Interviewer: A phenylalanine on a loop marks this site on our target, the AGAP009270-PA-like protein from Anopheles. A minibinder of 63 residues meets it with a helix and a strand.

The target sequence is: MSLCLRNVRVTVPTAVRKGDSAQLFCYYELEDKERLYSIKWYKGKREFYRYTPQENPSMKVFNLDVERTLSNQSHVVIKAHETNVSGKYSCEVSADAPSFHTMIVSGDMEVIGKRFHRKLLRLASSSR

The starting binder is: MRITVRVELGKVSEEEFNRRARETREALLKALREAGFPPDPTQIKPGAPDHSSFEITVEVADD

Structure prediction before any mutation:
């Protein structure tokens, strides 16, 4: 049995300032004969973004404030309006025929208030 | 844990086979996630050369 998806990884910002945008990357490699069917992003168990290149429209957004023009098959950009945007973010990568292989990878993100974020920056700059 | 689902289609076109495979994968993965069994990885094995059947295998972590 050969795996058609390789090196599936995510990059999720560990911390994001409330009010900023966050860019979440999903990396994957397909075999030459394989094609992407879909990319889905979840926060916890809840799908918030789907990209299916063969559909029209190819991009669907649910719940979170996604910046559609900055998002595609490799990454999604969301606005971190509230601290409840914190959580476990997962990327589900599905290949199409012939294998139909699917992989899921995750990372954690915390949205922090401006006061707390400024405190972290001050501590880092004062280290000696 | 490993879950295997086999679907018999009868004689169908390759296009119909692929459509049914995609739909079945999506439904199965959604059901498993909603039940708290996050799947990884999945794959679909085609049946006979005439696309008469397929098999989905999902590896599932226990809670």
């Amino acid at each position: 049995m050969s795996l058609c998806l390789r090196n599936v990884r995510v990059t999720v910002p560990t911390a994001v300032r409330k009010g900023d945008s966050a860019q979440l990357f999903c990396y994957y490699e397909l075999e030459d004969k394989e094609r992407l069917y879909s990319i889905k992003w979840y926060k916890g168990k809840r799908e918030f973004y789907r990209y299916t290149p063969q559909e029209n429209p190819s991009m669907k957004v649910f719940n979170l404030d996604v910046e559609r023009t900055l998002s595609n098959q490799s990454h999604v950009v969301i606005k971190a309006h509230e601290t409840n945007v914190s959580g476990k973010y997962s990327c589900e990568v599905s290949a199409d025929a012939p294998s139909f292989h699917t992989m899921i990878v995750s990372g954690d993100m915390e949205v922090i208030g401006k006061r707390f974020h400024r405190k972290l920056l001050r501590l880092a700059s004062s280290s000696r | 844990m490993r879950i295997t689902v086999r679907v018999e289609l009868g004689k169908v076109s390759e296009e119909e086979f692929n459509r049914r495979a995609r739909e079945t994968r999506e439904a199965l993965l959604k059901a498993l996630r909603e039940a708290g069994f996050p799947p990884d990885p999945t794959q679909i094995k085609p049946g006979a050369p005439d696309h008469s059947s397929f098999e989905i295998t999902v590896e599932v972590a226990d809670d």

How do they fit together?

Designer: Every structure and outcome here is computed rather than measured, however believable it looks. The binder's first helix lies against the target's F100 and forms salt bridges with its K40, R50, E92 and D96. The binder's second strand pairs with the target backbone at S99 and T102.

Interviewer: What does Q43Y do on that binder strand?

Designer: It ranks better and becomes the incumbent, the design that further replacements build on. The glutamine rests against target M1, whereas the tyrosine lies against target H101. An aromatic ring may be a better partner for that histidine, right beside the paired backbone.

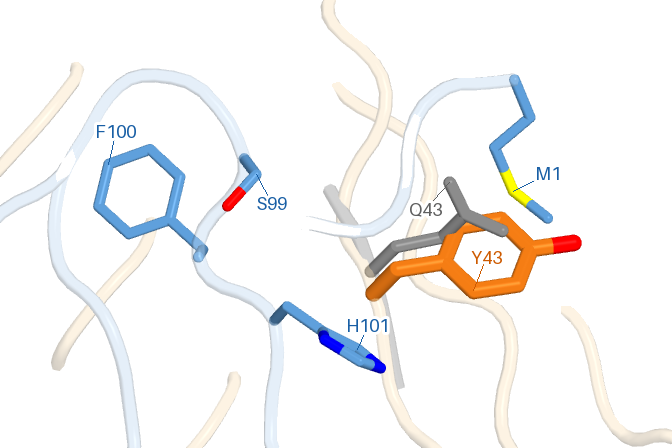
Q43Y near target M1, S99, F100 and H101, with the old side chain gray, the new one orange and target residues blue. Each close-up shows one of several predicted models, with close polar atoms joined by dashes; a bond that most other predictions lack is treated as absent in the text.

Interviewer: And R25Q, in the helix?

Designer: The modelled interaction gets weaker. The arginine lies against target F100 and hydrogen-bonds to T102 and the backbone of A95 and F100. Glutamine keeps the bonds to F100 and T102 but loses the A95 bond and the packing. The binder shifts, giving up its backbone pairing with S99 and T102 and its bridge to R50, so arginine's reach probably helps position it.

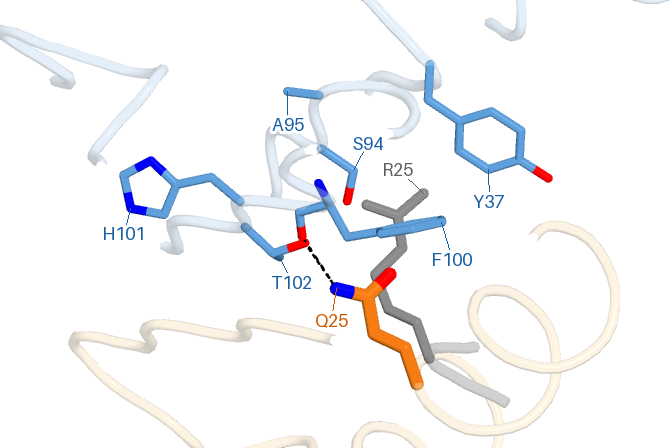
R25Q beside target A95, F100 and T102.

Interviewer: How about R25K+L29M+E34D, all helical?

Designer: That design ranks worse. In the incumbent, R25 holds the target's F100 loop, L29 touches target T102, and E34 grazes target K45. The variant cannot be placed reliably, so its contacts are unknown. Keeping a positive charge at position 25 is not enough in this combination.

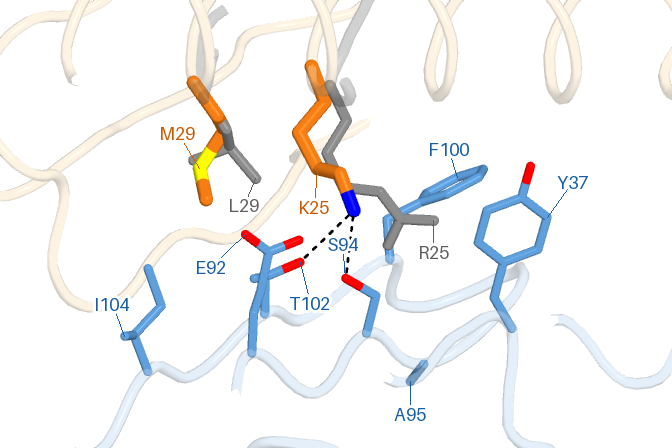
R25K+L29M with target A95, F100, T102 and I104.

Interviewer: What happens with E26I+Y43R+I44M?

Designer: The predicted effect is strongly negative. Isoleucine cannot reproduce the salt bridges from binder E26 to target K40 and R50. The strand residues touching target H101 and F100 change too, and with no dependable model of the complex, I cannot divide the blame.

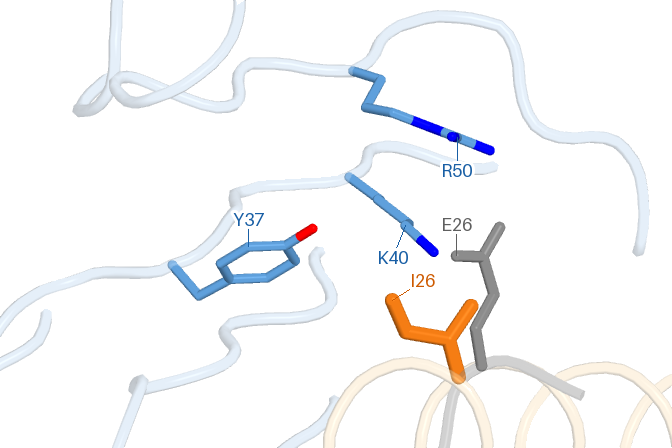
E26I, laid onto the earlier design's pose, near target Y37, K40 and R50.

Interviewer: And R22V+D40W+I44L?

Designer: It is a poorer predicted binder. V22 still touches target Y37 and F100 but cannot form arginine's salt bridge with D96. L44 stays against F100 without the backbone bond to target S99, and W40 only brushes target I104. Binder E26 also loses its bridge to R50. The missing polar contacts plausibly add up.

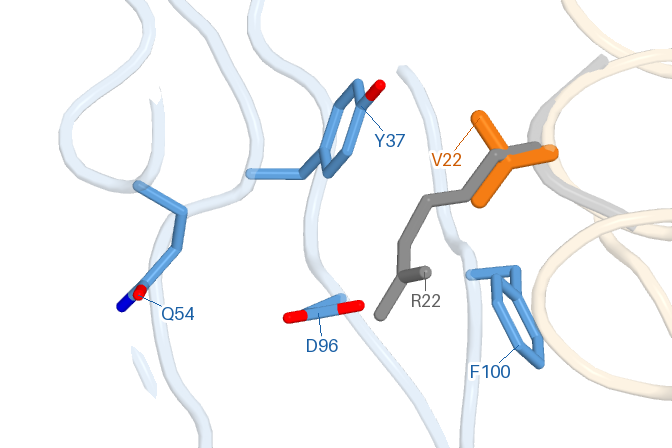
R22V among target Y37, Q54, D96 and F100.

Interviewer: What about N18Y alone?

Designer: It ranks worse. The helix asparagine touches target F100, and tyrosine reaches A97 as well. Further along the helix, however, E26 loses its bridge to target R50. Making room for the ring may cost more than the added packing returns.

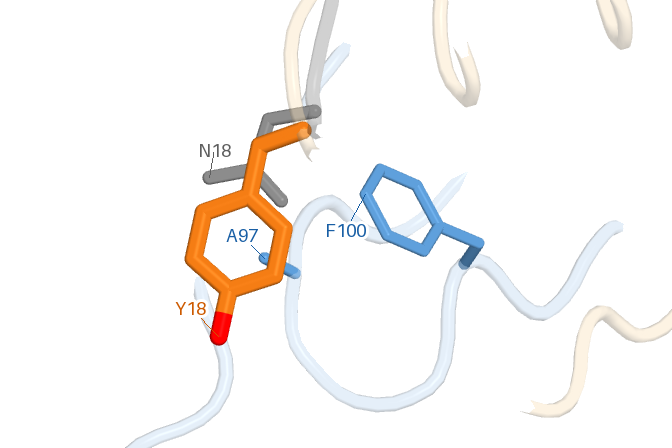
N18Y next to target A97 and F100.

Interviewer: How does F17W+R22Q+R25E fare?

Designer: It is expected to be a much weaker binder, and no trustworthy arrangement emerges. Binder F17 hardly reaches target F100, but both arginines lie against it, and R22 pairs with target D96. Removing them while placing an acid near backbone carbonyls is probably unfavorable.

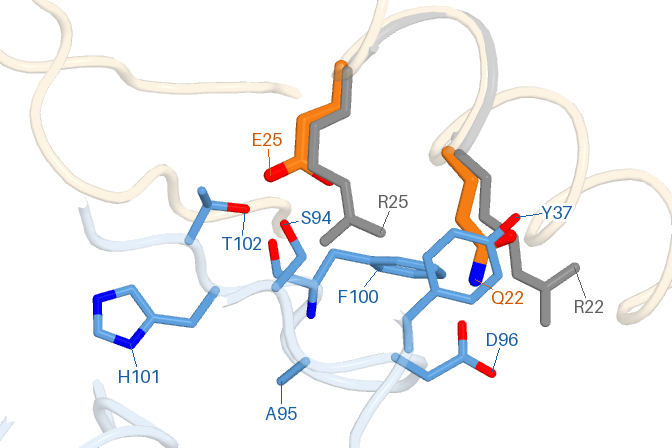
R25E+R22Q, laid onto the earlier design's pose, with target Y37, A95, D96 and F100.

Interviewer: And R22E+R25N+R33Y?

Designer: This ranks far worse, with its placement uncertain. Binder R22 and R33 normally pair with the target acids D96 and E92. Glutamate would likely repel D96, tyrosine cannot form a salt bridge, and asparagine lacks the reach of R25. Any of these could contribute.

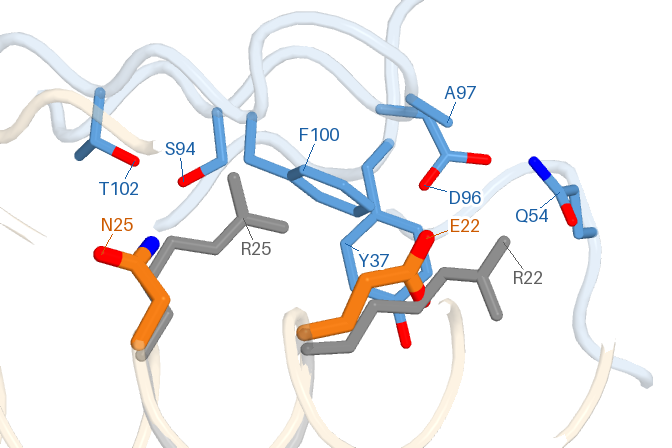
R25N+R22E, superimposed on the earlier design's pose, near target Y37, D96, F100 and T102.

Interviewer: What comes of F17H+R25Y+Y43E?

Designer: The modelled interaction gets much weaker. The design gives up both R25, with its bonds to the target backbone, and the Y43 ring that meets target H101. Tyrosine seems unlikely to imitate arginine's spread of hydrogen-bond donors, though the new contacts cannot be read reliably.

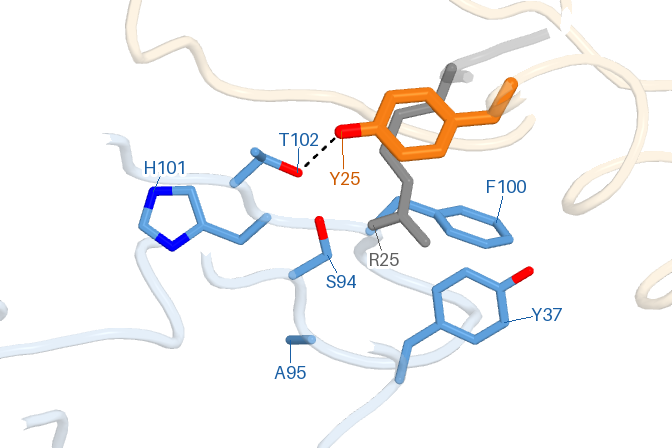
R25Y with target A95, F100, H101 and T102.

Interviewer: And F17W+R25L+R33D?

Designer: It is a far poorer predicted binder, with no settled position on the target. Leucine's side chain cannot make the hydrogen bonds of R25. Aspartate at binder position 33 puts a negative charge where arginine pairs with target E92, which may compound the loss.

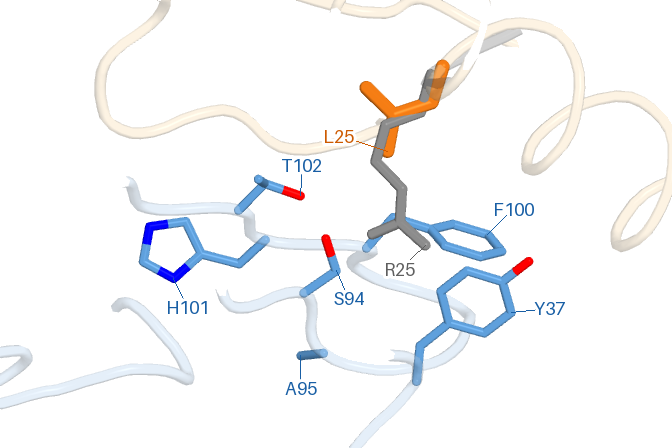
R25L near target Y37, A95, F100 and T102.

Interviewer: What does L29A+D40S+P41I do?

Designer: The predicted effect is neutral, so the incumbent still carries only Q43Y. Alanine loses leucine's contact with target T102, and binder P39 comes away from target I104. Meanwhile S40 gains a backbone bond to I104, and I41 touches target M103 as the proline does. Gains and losses may cancel.

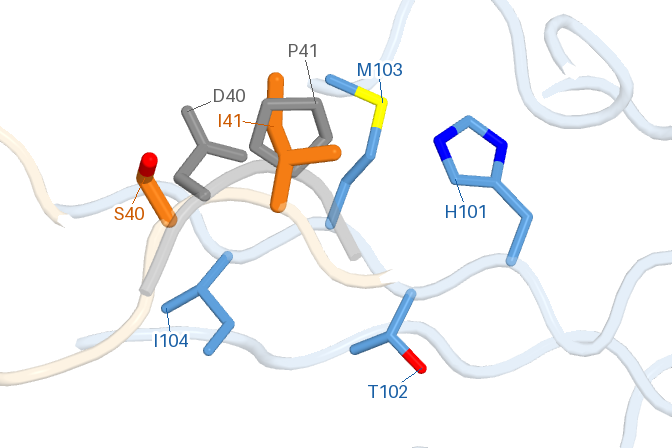
P41I+D40S along target H101, T102, M103 and I104.

Interviewer: How about F17H+R25K+P41R?

Designer: The predicted effect is negative. K25 keeps the hydrogen bond to target T102 but loses arginine's contacts with A95 and F100, and the bridge to target R50 disappears. H17 makes no lasting contact. R41 rests on target M103 and binder D40 gains a backbone bond to I104, apparently too little to compensate.

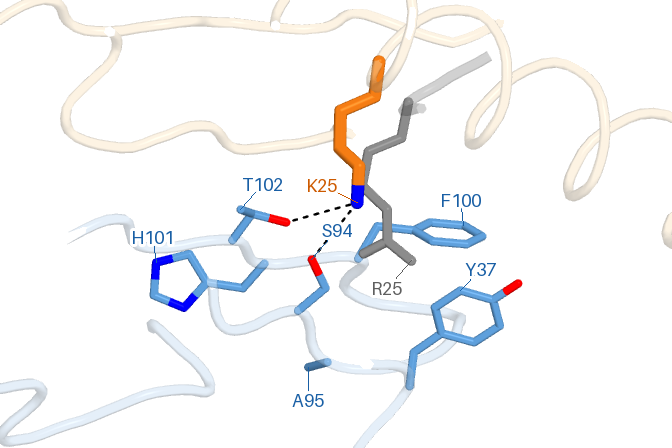
R25K beside target A95, F100 and T102.

Interviewer: And H51Y, in a binder loop?

Designer: It ranks about the same and is not kept. Neither side chain has a consistent contact with the target, which probably explains the indifference.

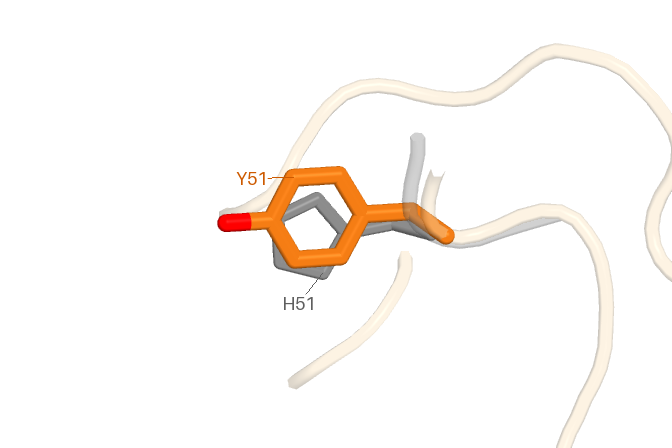
H51Y, with no target residue close enough to be drawn.

Interviewer: What about N18D+R25I+D40Y?

Designer: That is expected to be a weaker binder. D18 touches target A97 and F100, and Y40 leans on target I104. I25 keeps the F100 packing but none of arginine's hydrogen bonds. The binder moves, losing its links to target R50 and S99. Packing alone seems a poor substitute for those polar contacts.

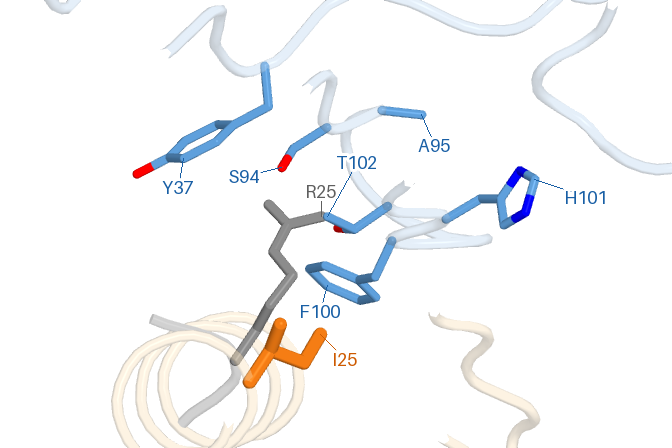
R25I among target Y37, A95, F100 and T102.

Interviewer: How does G36D+P41R+K45R compare?

Designer: The modelled interaction gets stronger, and this becomes the incumbent. In the loop after the helix, D36 forms a salt bridge with the target's K45, which glycine only skims, although binder R33 loses its contact with that lysine. R41 keeps the contact with target M103, and D40 gains the backbone bond to I104. That bond appears in each design so far that replaces P41, suggesting proline restricts strand pairing. The binder's own position 45 stays out of steady contact. The new bridge and longer pairing are both plausible contributors.

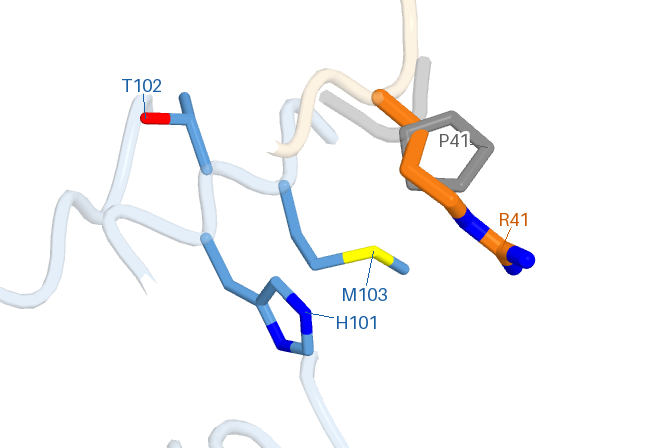
P41R alongside target H101, T102 and M103.

Interviewer: And F17Y+P39M+I44F on top of that?

Designer: The predicted effect is positive, so all three carry forward. M39 takes over proline's contact with target I104. F44 sets an aromatic ring against target F100, though the backbone bond to S99 goes, and Y17 has no persistent contact. Elsewhere, binder R33 regains target K45, E34 makes a backbone hydrogen bond to that lysine, and T42 adds a bond to the backbone of target T102. A better fit at both ends of the strand may be responsible, but no replacement is isolated.

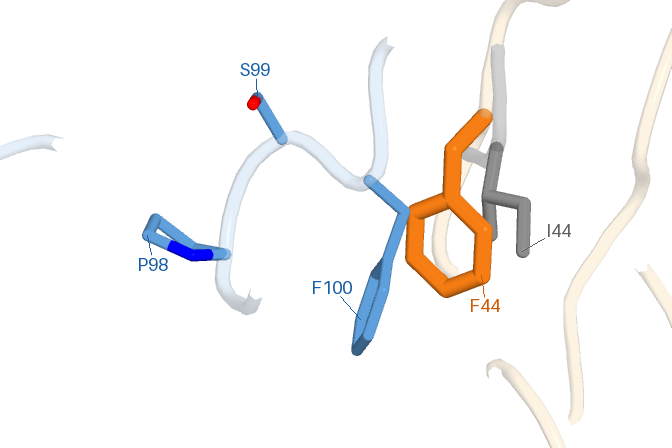
I44F near target P98, S99 and F100.

Interviewer: What does N18Y+E26D+D40L give?

Designer: A much poorer predicted binder. The shorter D26 hydrogen-bonds to target Y37 instead of bridging to K40 and R50. L40 loses the backbone bond to target I104, and binder R33 loses its bridge to E92. Y18 spreads across target A97, P98 and F100, and L29 and T42 gain contacts with target T102, but these apparently cannot offset the losses.

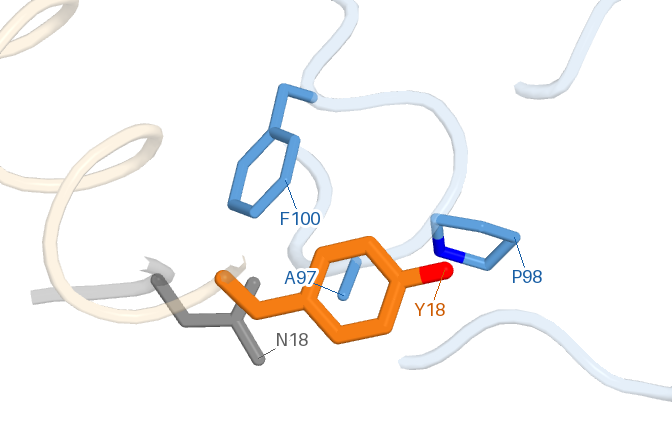
N18Y with target A97, P98 and F100.

Interviewer: And D40L by itself?

Designer: It ranks far worse. Binder D40 pairs with target I104 through its backbone, and the leucine variant has no reliable placement. Leucine has the same backbone groups, so contacts alone do not explain this. Since serine supports that bond, while tryptophan and tyrosine appear only in poorer designs, a small polar residue may suit the local shape.

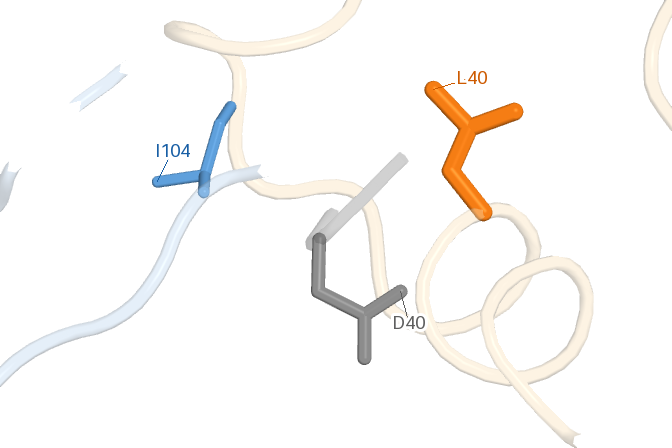
D40L, laid onto the earlier design's pose, beside target I104.

Interviewer: What about T42V+Y43Q+F44I?

Designer: The modelled interaction gets weaker. V42 keeps the backbone pairing and packing with target T102, but lacks the hydroxyl for threonine's additional bond. Y43, which in this incumbent rests on target L3, becomes a glutamine that scarcely reaches L3 or H101. I44 still touches target F100, without a ring. Each could loosen the strand's fit.

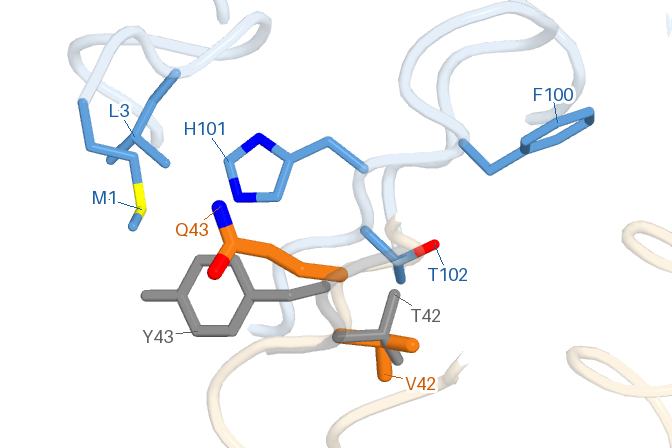
T42V+Y43Q near target L3, F100, H101 and T102.

Interviewer: Which design is best overall?

Designer: The one carrying F17Y+G36D+P39M+P41R+Q43Y+I44F+K45R. It ranks far better than the start, and its interface is predicted with confidence.

Its sequence is: MRITVRVELGKVSEEEYNRRARETREALLKALREADFPMDRTYFRPGAPDHSSFEITVEVADD

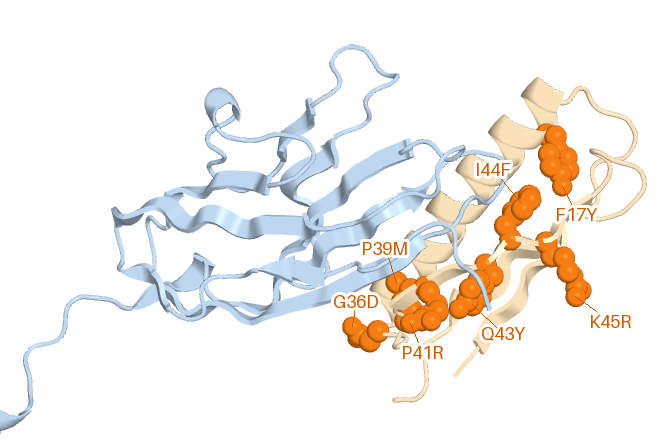
The whole final complex, with the target pale blue, the binder pale orange and side chains that differ from the start as orange spheres.

Interviewer: So what does this target want from a binder?

Designer: The predictions favor a helix with long, charged side chains. Binder R25 bonds to the target backbone at A95 and F100, and every design replacing it ranks worse. R22 and R33 answer the target acids D96 and E92, E26 reaches target K40 and R50, and an acid at loop position 36 meets target K45.

Beside the helix, they favor a strand paired with target T102 and I104. That suggests a small polar residue at binder position 40, something other than proline at 41, and threonine at 42. A nonpolar residue at 39 covers I104, and aromatic rings at 43 and 44 meet target L3 and F100, though only Q43Y shows its benefit alone.

They argue against shortening or reversing the helix's interface charges, placing tyrosine at 18, or putting a bulky hydrophobic residue at 40. Extra packing is not expected to help when it costs the salt bridges around the site.